# Fitting a nanobody to ribosomal protein bL21

The target is large ribosomal subunit protein bL21 from Neorickettsia, possibly a single domain of it.

Target sequence: MLAVVEQGSKQYLVRKGQVISVEKISAEPGKEVEISCVKCVLDEEARPHFGVGTVKAKVLAQERGEKLVIFKKRRRKNSRRRNGHRQYVTILRVTDVTL

Starting nanobody: QVQLQESGGGLVQAGGSLRLSCAASGTISDFTLMGWYRQAPGKEREFVATIIIPRFTGYADSVKGRFTISRDNAKNTVYLQMNSLKPEDTAVYYCAVRDLAYPSPDDDDFYWGQGTQVTVSS

Modelled complex:
Amino acid sequence: MLAVVEQGSKQYLVRKGQVISVEKISAEPGKEVEISCVKCVLDEEARPHFGVGTVKAKVLAQERGEKLVIFKKRRRKNSRRRNGHRQYVTILRVTDVTL
Amino acid sequence: QVQLQESGGGLVQAGGSLRLSCAASGTISDFTLMGWYRQAPGKEREFVATIIIPRFTGYADSVKGRFTISRDNAKNTVYLQMNSLKPEDTAVYYCAVRDLAYPSPDDDDFYWGQGTQVTVSS
């Protein structure tokens, strides 16, 4: 059984046991969470279902993502300004996909 | 808003092949669900095949091994190659599209095409 879920501004095609990295969810590692936005569930016969279904996942870790460097377009002798911006991510393992 | 244009239906003898096409207007995303359904006279519309990026395809048991769904993202087009056609495959075939990347206003279903007739003579 598969699901398309949305967390933050991204979509993920997931099945039970899959690990995904998503925009931060406020939960401690070891907690089980329900993914609130389930766009579609594909049943065992590959039929799509909309507006239904439940996806649960276990929080494996809370991590800082790669440092996001925002460049200003300045080509004169002014130094390049670095605006470091780390985005937090939550590592999830999908534990259940049900209709 | 999506507009769908189906083509490729027709009359074919049993054992023959047809290829259906469905062109979708507008931009489609990597999470656009596309599929084919069919409806025979006096019967309910039934699932035939579905495709999602990146590589998921699924088929109804009655068409597995005979039908192949494929997609050309550059043309926003989904195809259904139908081989080894049987009289029981006779139906109106409908293209279905749903973009899962966009918020859907309280819509629990696909955008549907107008359908294309497939008739398989014995």
């Amino acid at each position: 059984m598969l699901a398309v879920v949305e967390q933050g501004s991204k979509q993920y095609l997931v099945r039970k046991g899959q690990v995904i990295s998503v925009e931060k969810i406020s939960a401690e590692p070891g907690k089980e969470v329900e993914i609130s936005c389930v766009k579609c569930v594909l049943d065992e016969e590959a039929r799509p279902h909309f507006g239904v279904g439940t996806v649960k996942a276990k929080v494996l870790a809370q991590e800082r993502g790669e440092k996001l460097v925002i460049f200003k377009k300045r080509r004169r002798k002014n130094s390049r300004r670095r605006n470091g911006h780390r985005q937090y991510v939550t590592i999830l393992r999908v534990t259940d996909v049900t209709l | 808003q999506v507009q769908l244009q189906e083509s490729g239906g027709g009359l074919v003898q049993a054992g023959g092949s047809l290829r259906l096409s469905c062109a979708a207007s507008g931009t489609i995303s990597d999470f656009t669900l596309m599929g084919w359904y069919r409806q025979a006279p006096g019967k309910e519309r039934e699932f035939v095949a579905t495709i999602i990026i990146p590589r998921f395809t699924g088929y109804a048991d009655s068409v597995k091994g005979r039908f192949t769904i494929s997609r050309d993202n550059a043309k926003n087009t989904v195809y259904l190659q139908m081989n080894s056609l049987k009289p029981e495959d006779t139906a109106v075939y409908y293209c279905a599209v749903r973009d899962l990347a966009y918020p859907s206003p309280d819509d629990d279903d696909f955008y549907w095409g107008q359908g294309t007739q497939v008739t398989v003579s014995s």

Numbering runs sequentially along each chain, not by an antibody scheme. All structures and binding outcomes here come from computation, not experiment.

The starting nanobody sits against the target's strands. Its Phe31 in CDR1 covers target Val4, Gln11, Tyr12 and Leu13, while CDR2 meets target Leu2, Leu42 and Ala46. Binder Leu33 and Phe47 lie around target Pro48, and CDR3 reaches target Val4, Lys39, Cys40 and Phe50.

Each mutant is made from, and compared with, the best design so far, called the reference. All changes are in the binder.

## The CDR2 edge

Problem: Phe56 rests on target Leu2, Leu42 and Ala46, and Tyr59 grazes Glu45 and Ala46. What follows from changing Phe56 to Tyr and Tyr59 to Met?

Solution: The modelled interaction gets stronger, and this mutant becomes the reference. Tyr56 trades target Ala46 for Leu13, while Met59 touches as lightly as its predecessor. Tyrosine preserves a ring for this hydrophobic patch, but either change could be responsible.

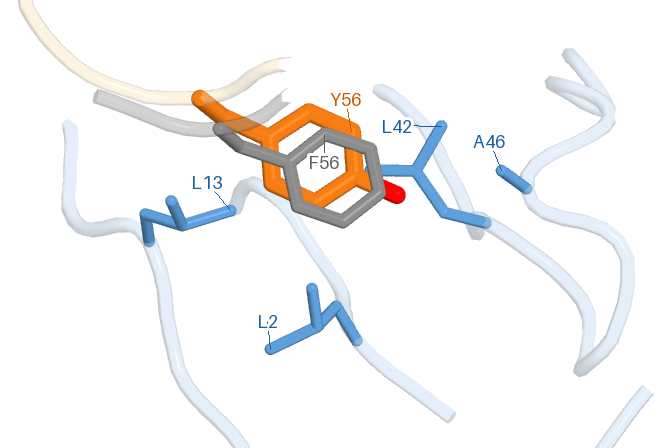
Phe56 to Tyr near target Leu2, Leu13, Leu42 and Ala46, with the old side chain gray, the new one orange and target residues blue. Throughout, dashed lines are the polar contacts of just the one model drawn; the text goes by what most predictions agree on, which may be fewer bonds.

Problem: Thr57, Asp106 and Asp107 have no stable target contact. What if Thr57 goes to Asp, Asp106 to Asn and Asp107 to Glu?

Solution: The combination is predicted to be advantageous and is carried forward. Of the three, only Asp57 brushes the target, at Ala46. The benefit may be indirect: binder Leu33 gains target Leu42, and binder Thr50 hydrogen-bonds to the Ala46 backbone.

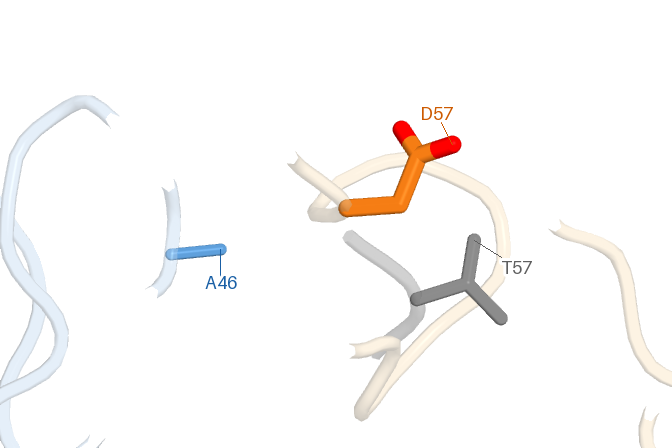
Thr57 to Asp beside target Ala46.

## Around target Leu42 and Cys40

Problem: Ile52 contacts target Leu13 and Leu42, and Gly58 skims Glu45 and Ala46. Leu100 lies against target Val4, Cys40 and Phe50, its backbone bonded to Lys39. How do Ile52 to Val, Gly58 to Asn and Leu100 to Gly fare?

Solution: They are predicted to be severely damaging. No reliable binding orientation emerges, perhaps because two hydrophobic side chains shrink at once.

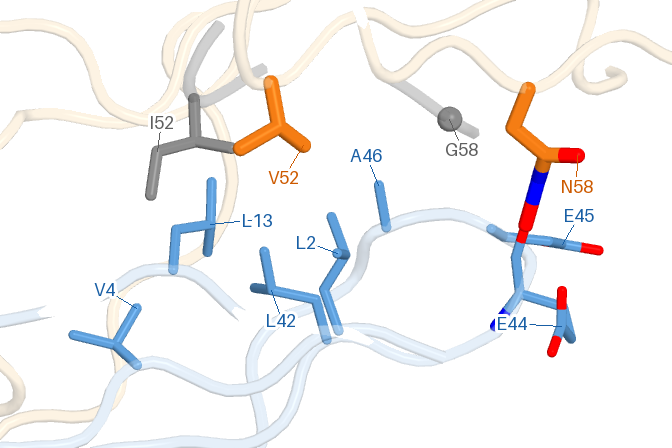
Ile52 to Val and Gly58 to Asn, with target residues including Leu13, Leu42 and Ala46.

Problem: Leu33 touches target Leu42, Pro48 and Phe50; Ile53 grazes Leu13, and Tyr102 grazes Lys39. What about Leu33 to Phe, Ile53 to Asp and Tyr102 to Arg?

Solution: The modelled interaction gets much weaker. Phe33 loses target Leu42, Asp53 and Arg102 find no steady partner, and binder Thr50 loses its hydrogen bond. The ring may fit poorly, though the new charges could also matter.

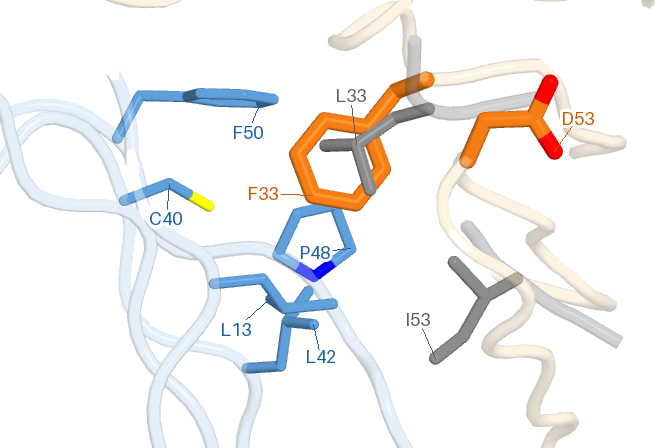
Leu33 to Phe and Ile53 to Asp, with target Leu13, Leu42, Pro48 and Phe50.

Problem: Tyr56 now contacts target Leu2, Leu42 and Ala46 and hydrogen-bonds to the Leu42 and Asp43 backbone. Leu100 covers target Val4, Cys40 and Phe50. What do Tyr56 to Phe and Leu100 to Asp do?

Solution: Heavy damage is predicted, and the binder cannot be placed with confidence. Phenylalanine lacks the hydroxyl, and burying aspartate among nonpolar groups is probably costly.

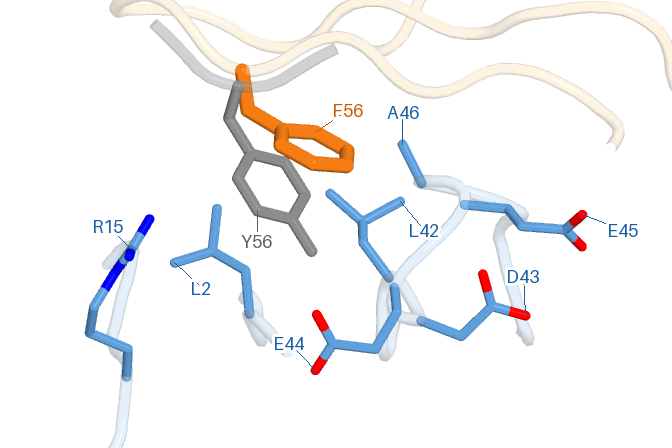
Tyr56 to Phe, overlaid on the reference pose, near target Leu2, Leu42 and Asp43.

Problem: Tyr56 has those same contacts, and Arg98 leans on target Phe50 near the like-charged Lys39. What happens with Tyr56 to His and Arg98 to Lys?

Solution: The modelled interaction gets weaker. His56 retains only target Leu2, without the hydrogen bonds, while Lys98 still meets Phe50. The smaller, more polar ring seems to cover this patch less well.

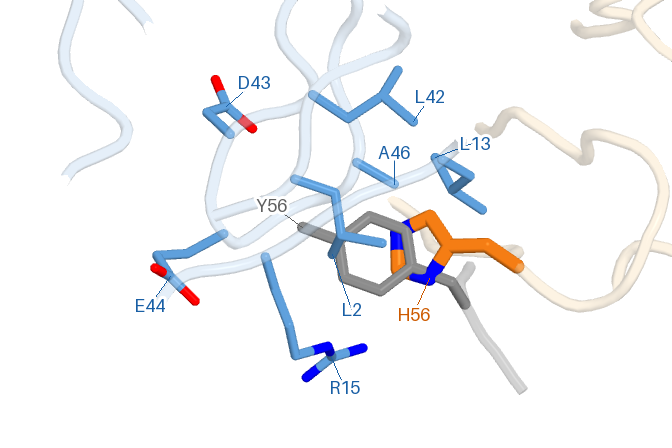
Tyr56 to His near target Leu2, Leu42, Asp43 and Ala46.

## Around target Pro48 and Phe50

Problem: Leu33 spans target Leu42, Pro48 and Phe50, and Asp109 touches Phe50. What comes of Leu33 to Phe with Asp109 to Phe?

Solution: This pair is predicted to be strongly damaging. Phe109 makes no lasting contact. Again Phe33 misses target Leu42 and binder Thr50 loses its bond, a repetition that suggests the ring disturbs the local fit.

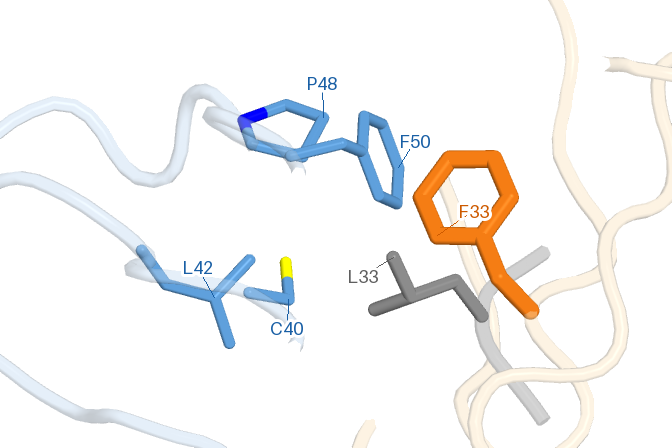
Leu33 to Phe among target Cys40, Leu42, Pro48 and Phe50.

Problem: Ile53 brushes target Leu13, and Arg98 sits on Phe50 close to Lys39. How does the mutant with Ile53 to Asn and Arg98 to Ile compare?

Solution: Its modelled interaction is stronger, making it the new reference. Asn53 still brushes target Leu13. Ile98 keeps Phe50 without a positive charge beside Lys39, a plausible benefit, although neither change is tested alone. Binder Phe31 also regains target Val4, and Tyr56 reaches Met1.

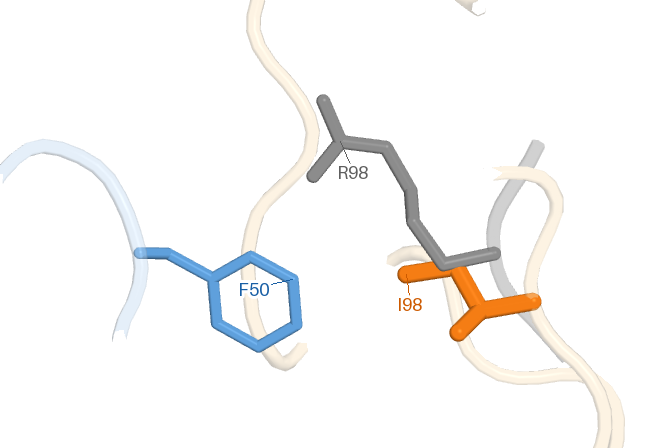
Arg98 to Ile beside target Phe50.

Problem: Pro103 lightly touches target Lys39, and Glu107 rests against Phe50. What is the effect of Pro103 to Ala and Glu107 to Val?

Solution: The changes are predicted to be tolerated, with no clear gain, so the reference stays. Ala103 still grazes target Lys39, and Val107 only skims Phe50. Both positions appear peripheral.

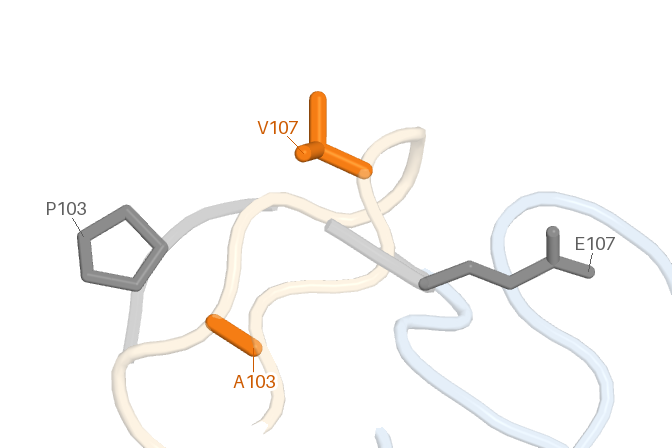
Pro103 to Ala and Glu107 to Val, with the old binder overlaid on the new pose and no target residue near enough to draw.

Problem: Leu33 contacts target Leu42 and Pro48, and Phe110 contacts Phe50. What if Leu33 goes to Asp and Phe110 to Leu?

Solution: The modelled interaction weakens sharply. Asp33 hardly reaches target Pro48, Leu110 lets go of Phe50, and binder Thr50 loses its bond. Lost hydrophobic packing at both sites is the likely cause.

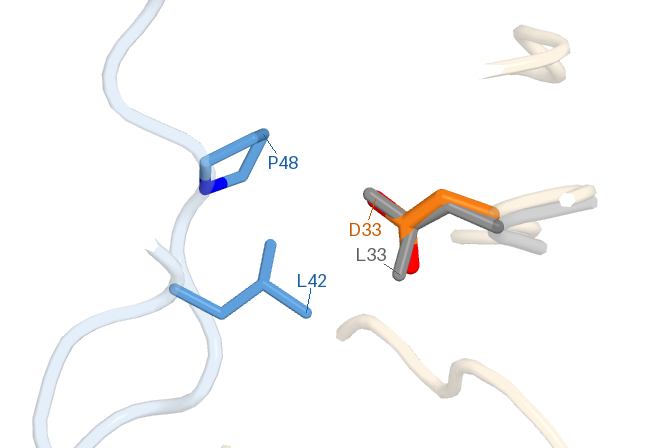
Leu33 to Asp near target Leu42 and Pro48.

## CDR1, CDR2 and the target's first strands

Problem: Asp30 and Asn53 graze target Leu13, and Ile52 grazes Leu2, Leu13 and Leu42. How do Asp30 to Gly, Ile52 to Leu and Asn53 to Ile fare?

Solution: Together they are predicted to be very damaging. Yet Leu52 sits more closely on target Leu13 and Leu42, and the other two still graze Leu13. Binder Phe47 loses target Ala46, but the contacts do not explain so large a drop.

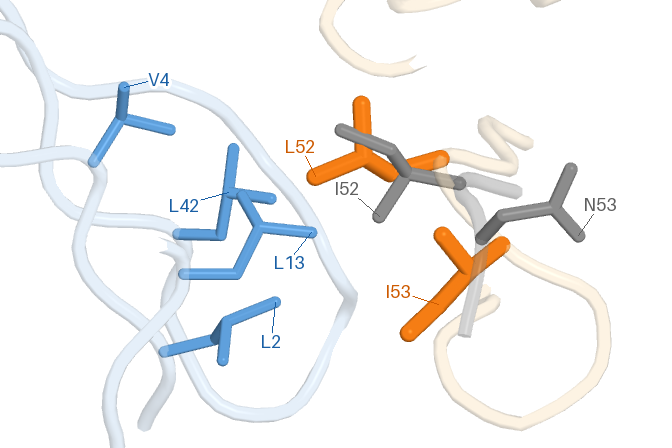
Ile52 to Leu and Asn53 to Ile near target Leu2, Val4, Leu13 and Leu42.

Problem: Tyr56 covers target Met1, Leu2, Leu42 and Ala46 and bonds to the Asp43 backbone, while Pro105 touches Lys39 and Phe50. What about Tyr56 to Phe and Pro105 to Asn?

Solution: A weaker interaction is predicted. Phe56 loses target Met1 and the hydrogen bond, Asn105 has no stable contact, and binder Tyr102 loses its backbone bond to target Lys39. The hydroxyl and the rigid proline may both contribute.

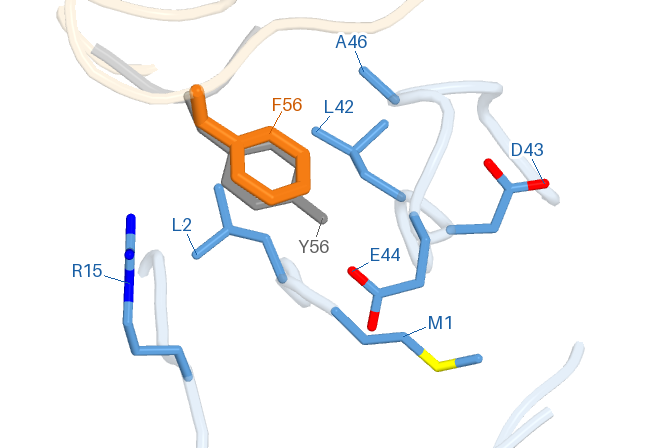
Tyr56 to Phe near target Met1, Leu2, Leu42, Asp43 and Ala46.

Problem: Asp30 skims target Leu13, and Leu33 lies on Leu42 and Pro48. What follows from Asp30 to Tyr and Leu33 to Trp?

Solution: The modelled interaction becomes far weaker. Tyr30 finds no partner, and Trp33 swaps target Leu42 for Phe50. Binder Tyr56 and Met59 lose hydrogen bonds, so the bulky ring may displace CDR2.

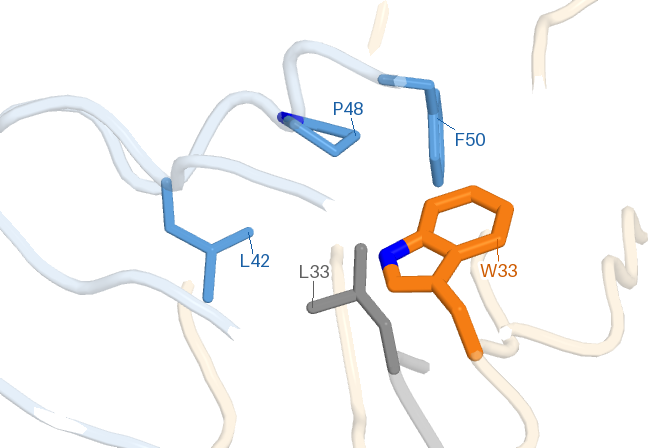
Leu33 to Trp near target Leu42, Pro48 and Phe50.

## The Val4, Cys40 and Phe50 patch

Problem: Thr50 bonds to the target's Ala46 backbone, Leu100 covers Val4, Cys40 and Phe50, and Pro103 grazes Lys39. What do Thr50 to His, Leu100 to His and Pro103 to Arg do?

Solution: They are predicted to be highly damaging, leaving no dependable pose. The histidines may fit poorly, and Arg103 could repel target Lys39.

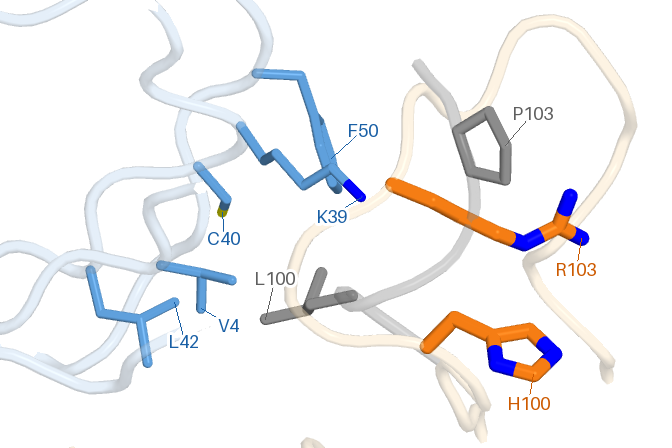
Leu100 to His and Pro103 to Arg, overlaid on the reference pose, near target Val4, Lys39, Cys40 and Phe50.

Problem: Phe31 lies across target Val4, Gln11, Tyr12 and Leu13, and Leu100 across Val4, Cys40 and Phe50. What happens with Phe31 to His and Leu100 to Thr?

Solution: The modelled interaction gets much weaker, and the binder's placement is uncertain. Both replacements are smaller and more polar, probably leaving the surface around target Val4 poorly covered.

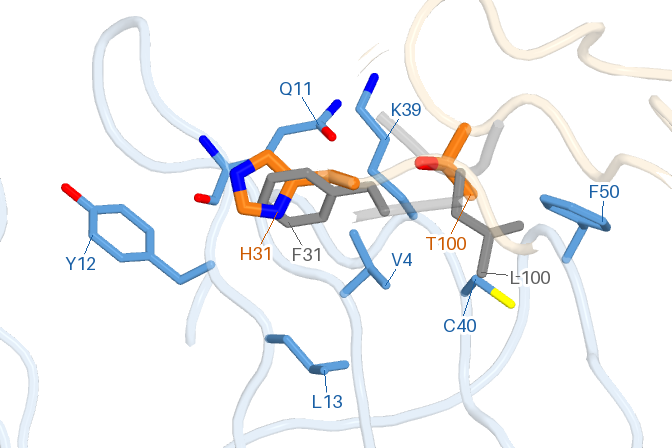
Leu100 to Thr and Phe31 to His, with target residues including Val4, Leu13, Cys40 and Phe50.

Problem: Tyr56 sits on target Met1, Leu2, Leu42 and Ala46, and Leu100 on Val4, Cys40 and Phe50. How do Tyr56 to Lys and Leu100 to Arg fare?

Solution: Severe damage is predicted, with no convincing complex. Both changes bring charge to hydrophobic patches, and Arg100 would probably lie near target Lys39.

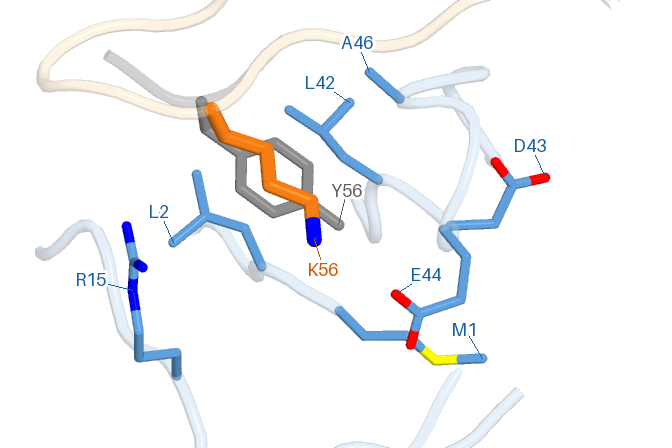
Tyr56 to Lys, overlaid on the reference pose, near target Met1, Leu2, Leu42 and Ala46.

## What the target wants

The best design carries Asn53, Tyr56, Asp57, Met59, Ile98, Asn106 and Glu107. It is predicted to bind far better than the start, with a confidently modelled interface.

Final nanobody: QVQLQESGGGLVQAGGSLRLSCAASGTISDFTLMGWYRQAPGKEREFVATIINPRYDGMADSVKGRFTISRDNAKNTVYLQMNSLKPEDTAVYYCAVIDLAYPSPNEDDFYWGQGTQVTVSS

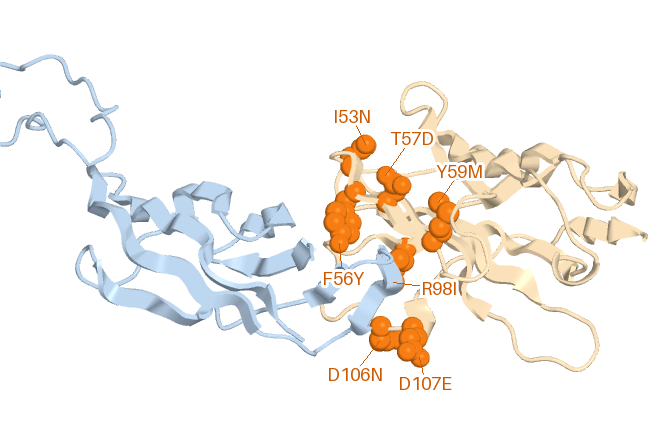
The final complex, with the target pale blue, the binder pale orange and side chains that differ from the start as orange spheres.

The predictions favor hydrophobic coverage held by hydrogen bonds to the target's backbone, though changes come in groups, so individual preferences are inferred. Binder Phe31 covers target Val4 and Gln11 to Leu13. Position 33 suits leucine against target Leu42 and Pro48, rather than a ring or an acid. Position 56 suits tyrosine, which covers target Leu2 and Leu42 and bonds to Asp43. Binder Thr50 and Met59 bond to target Ala46 and Glu45, and the CDR3 backbone to Lys39.

Around target Phe50, the models favor nonpolar binder residues: Ile98, Leu100, Pro105 and Phe110. Every mutant replacing Leu100, whether with glycine or a polar or charged residue, lacks a reliable pose. Positions 103 and 107 appear more forgiving. The predictions argue against burying charge in these patches, adding bulk at position 33 or placing positive charge beside target Lys39.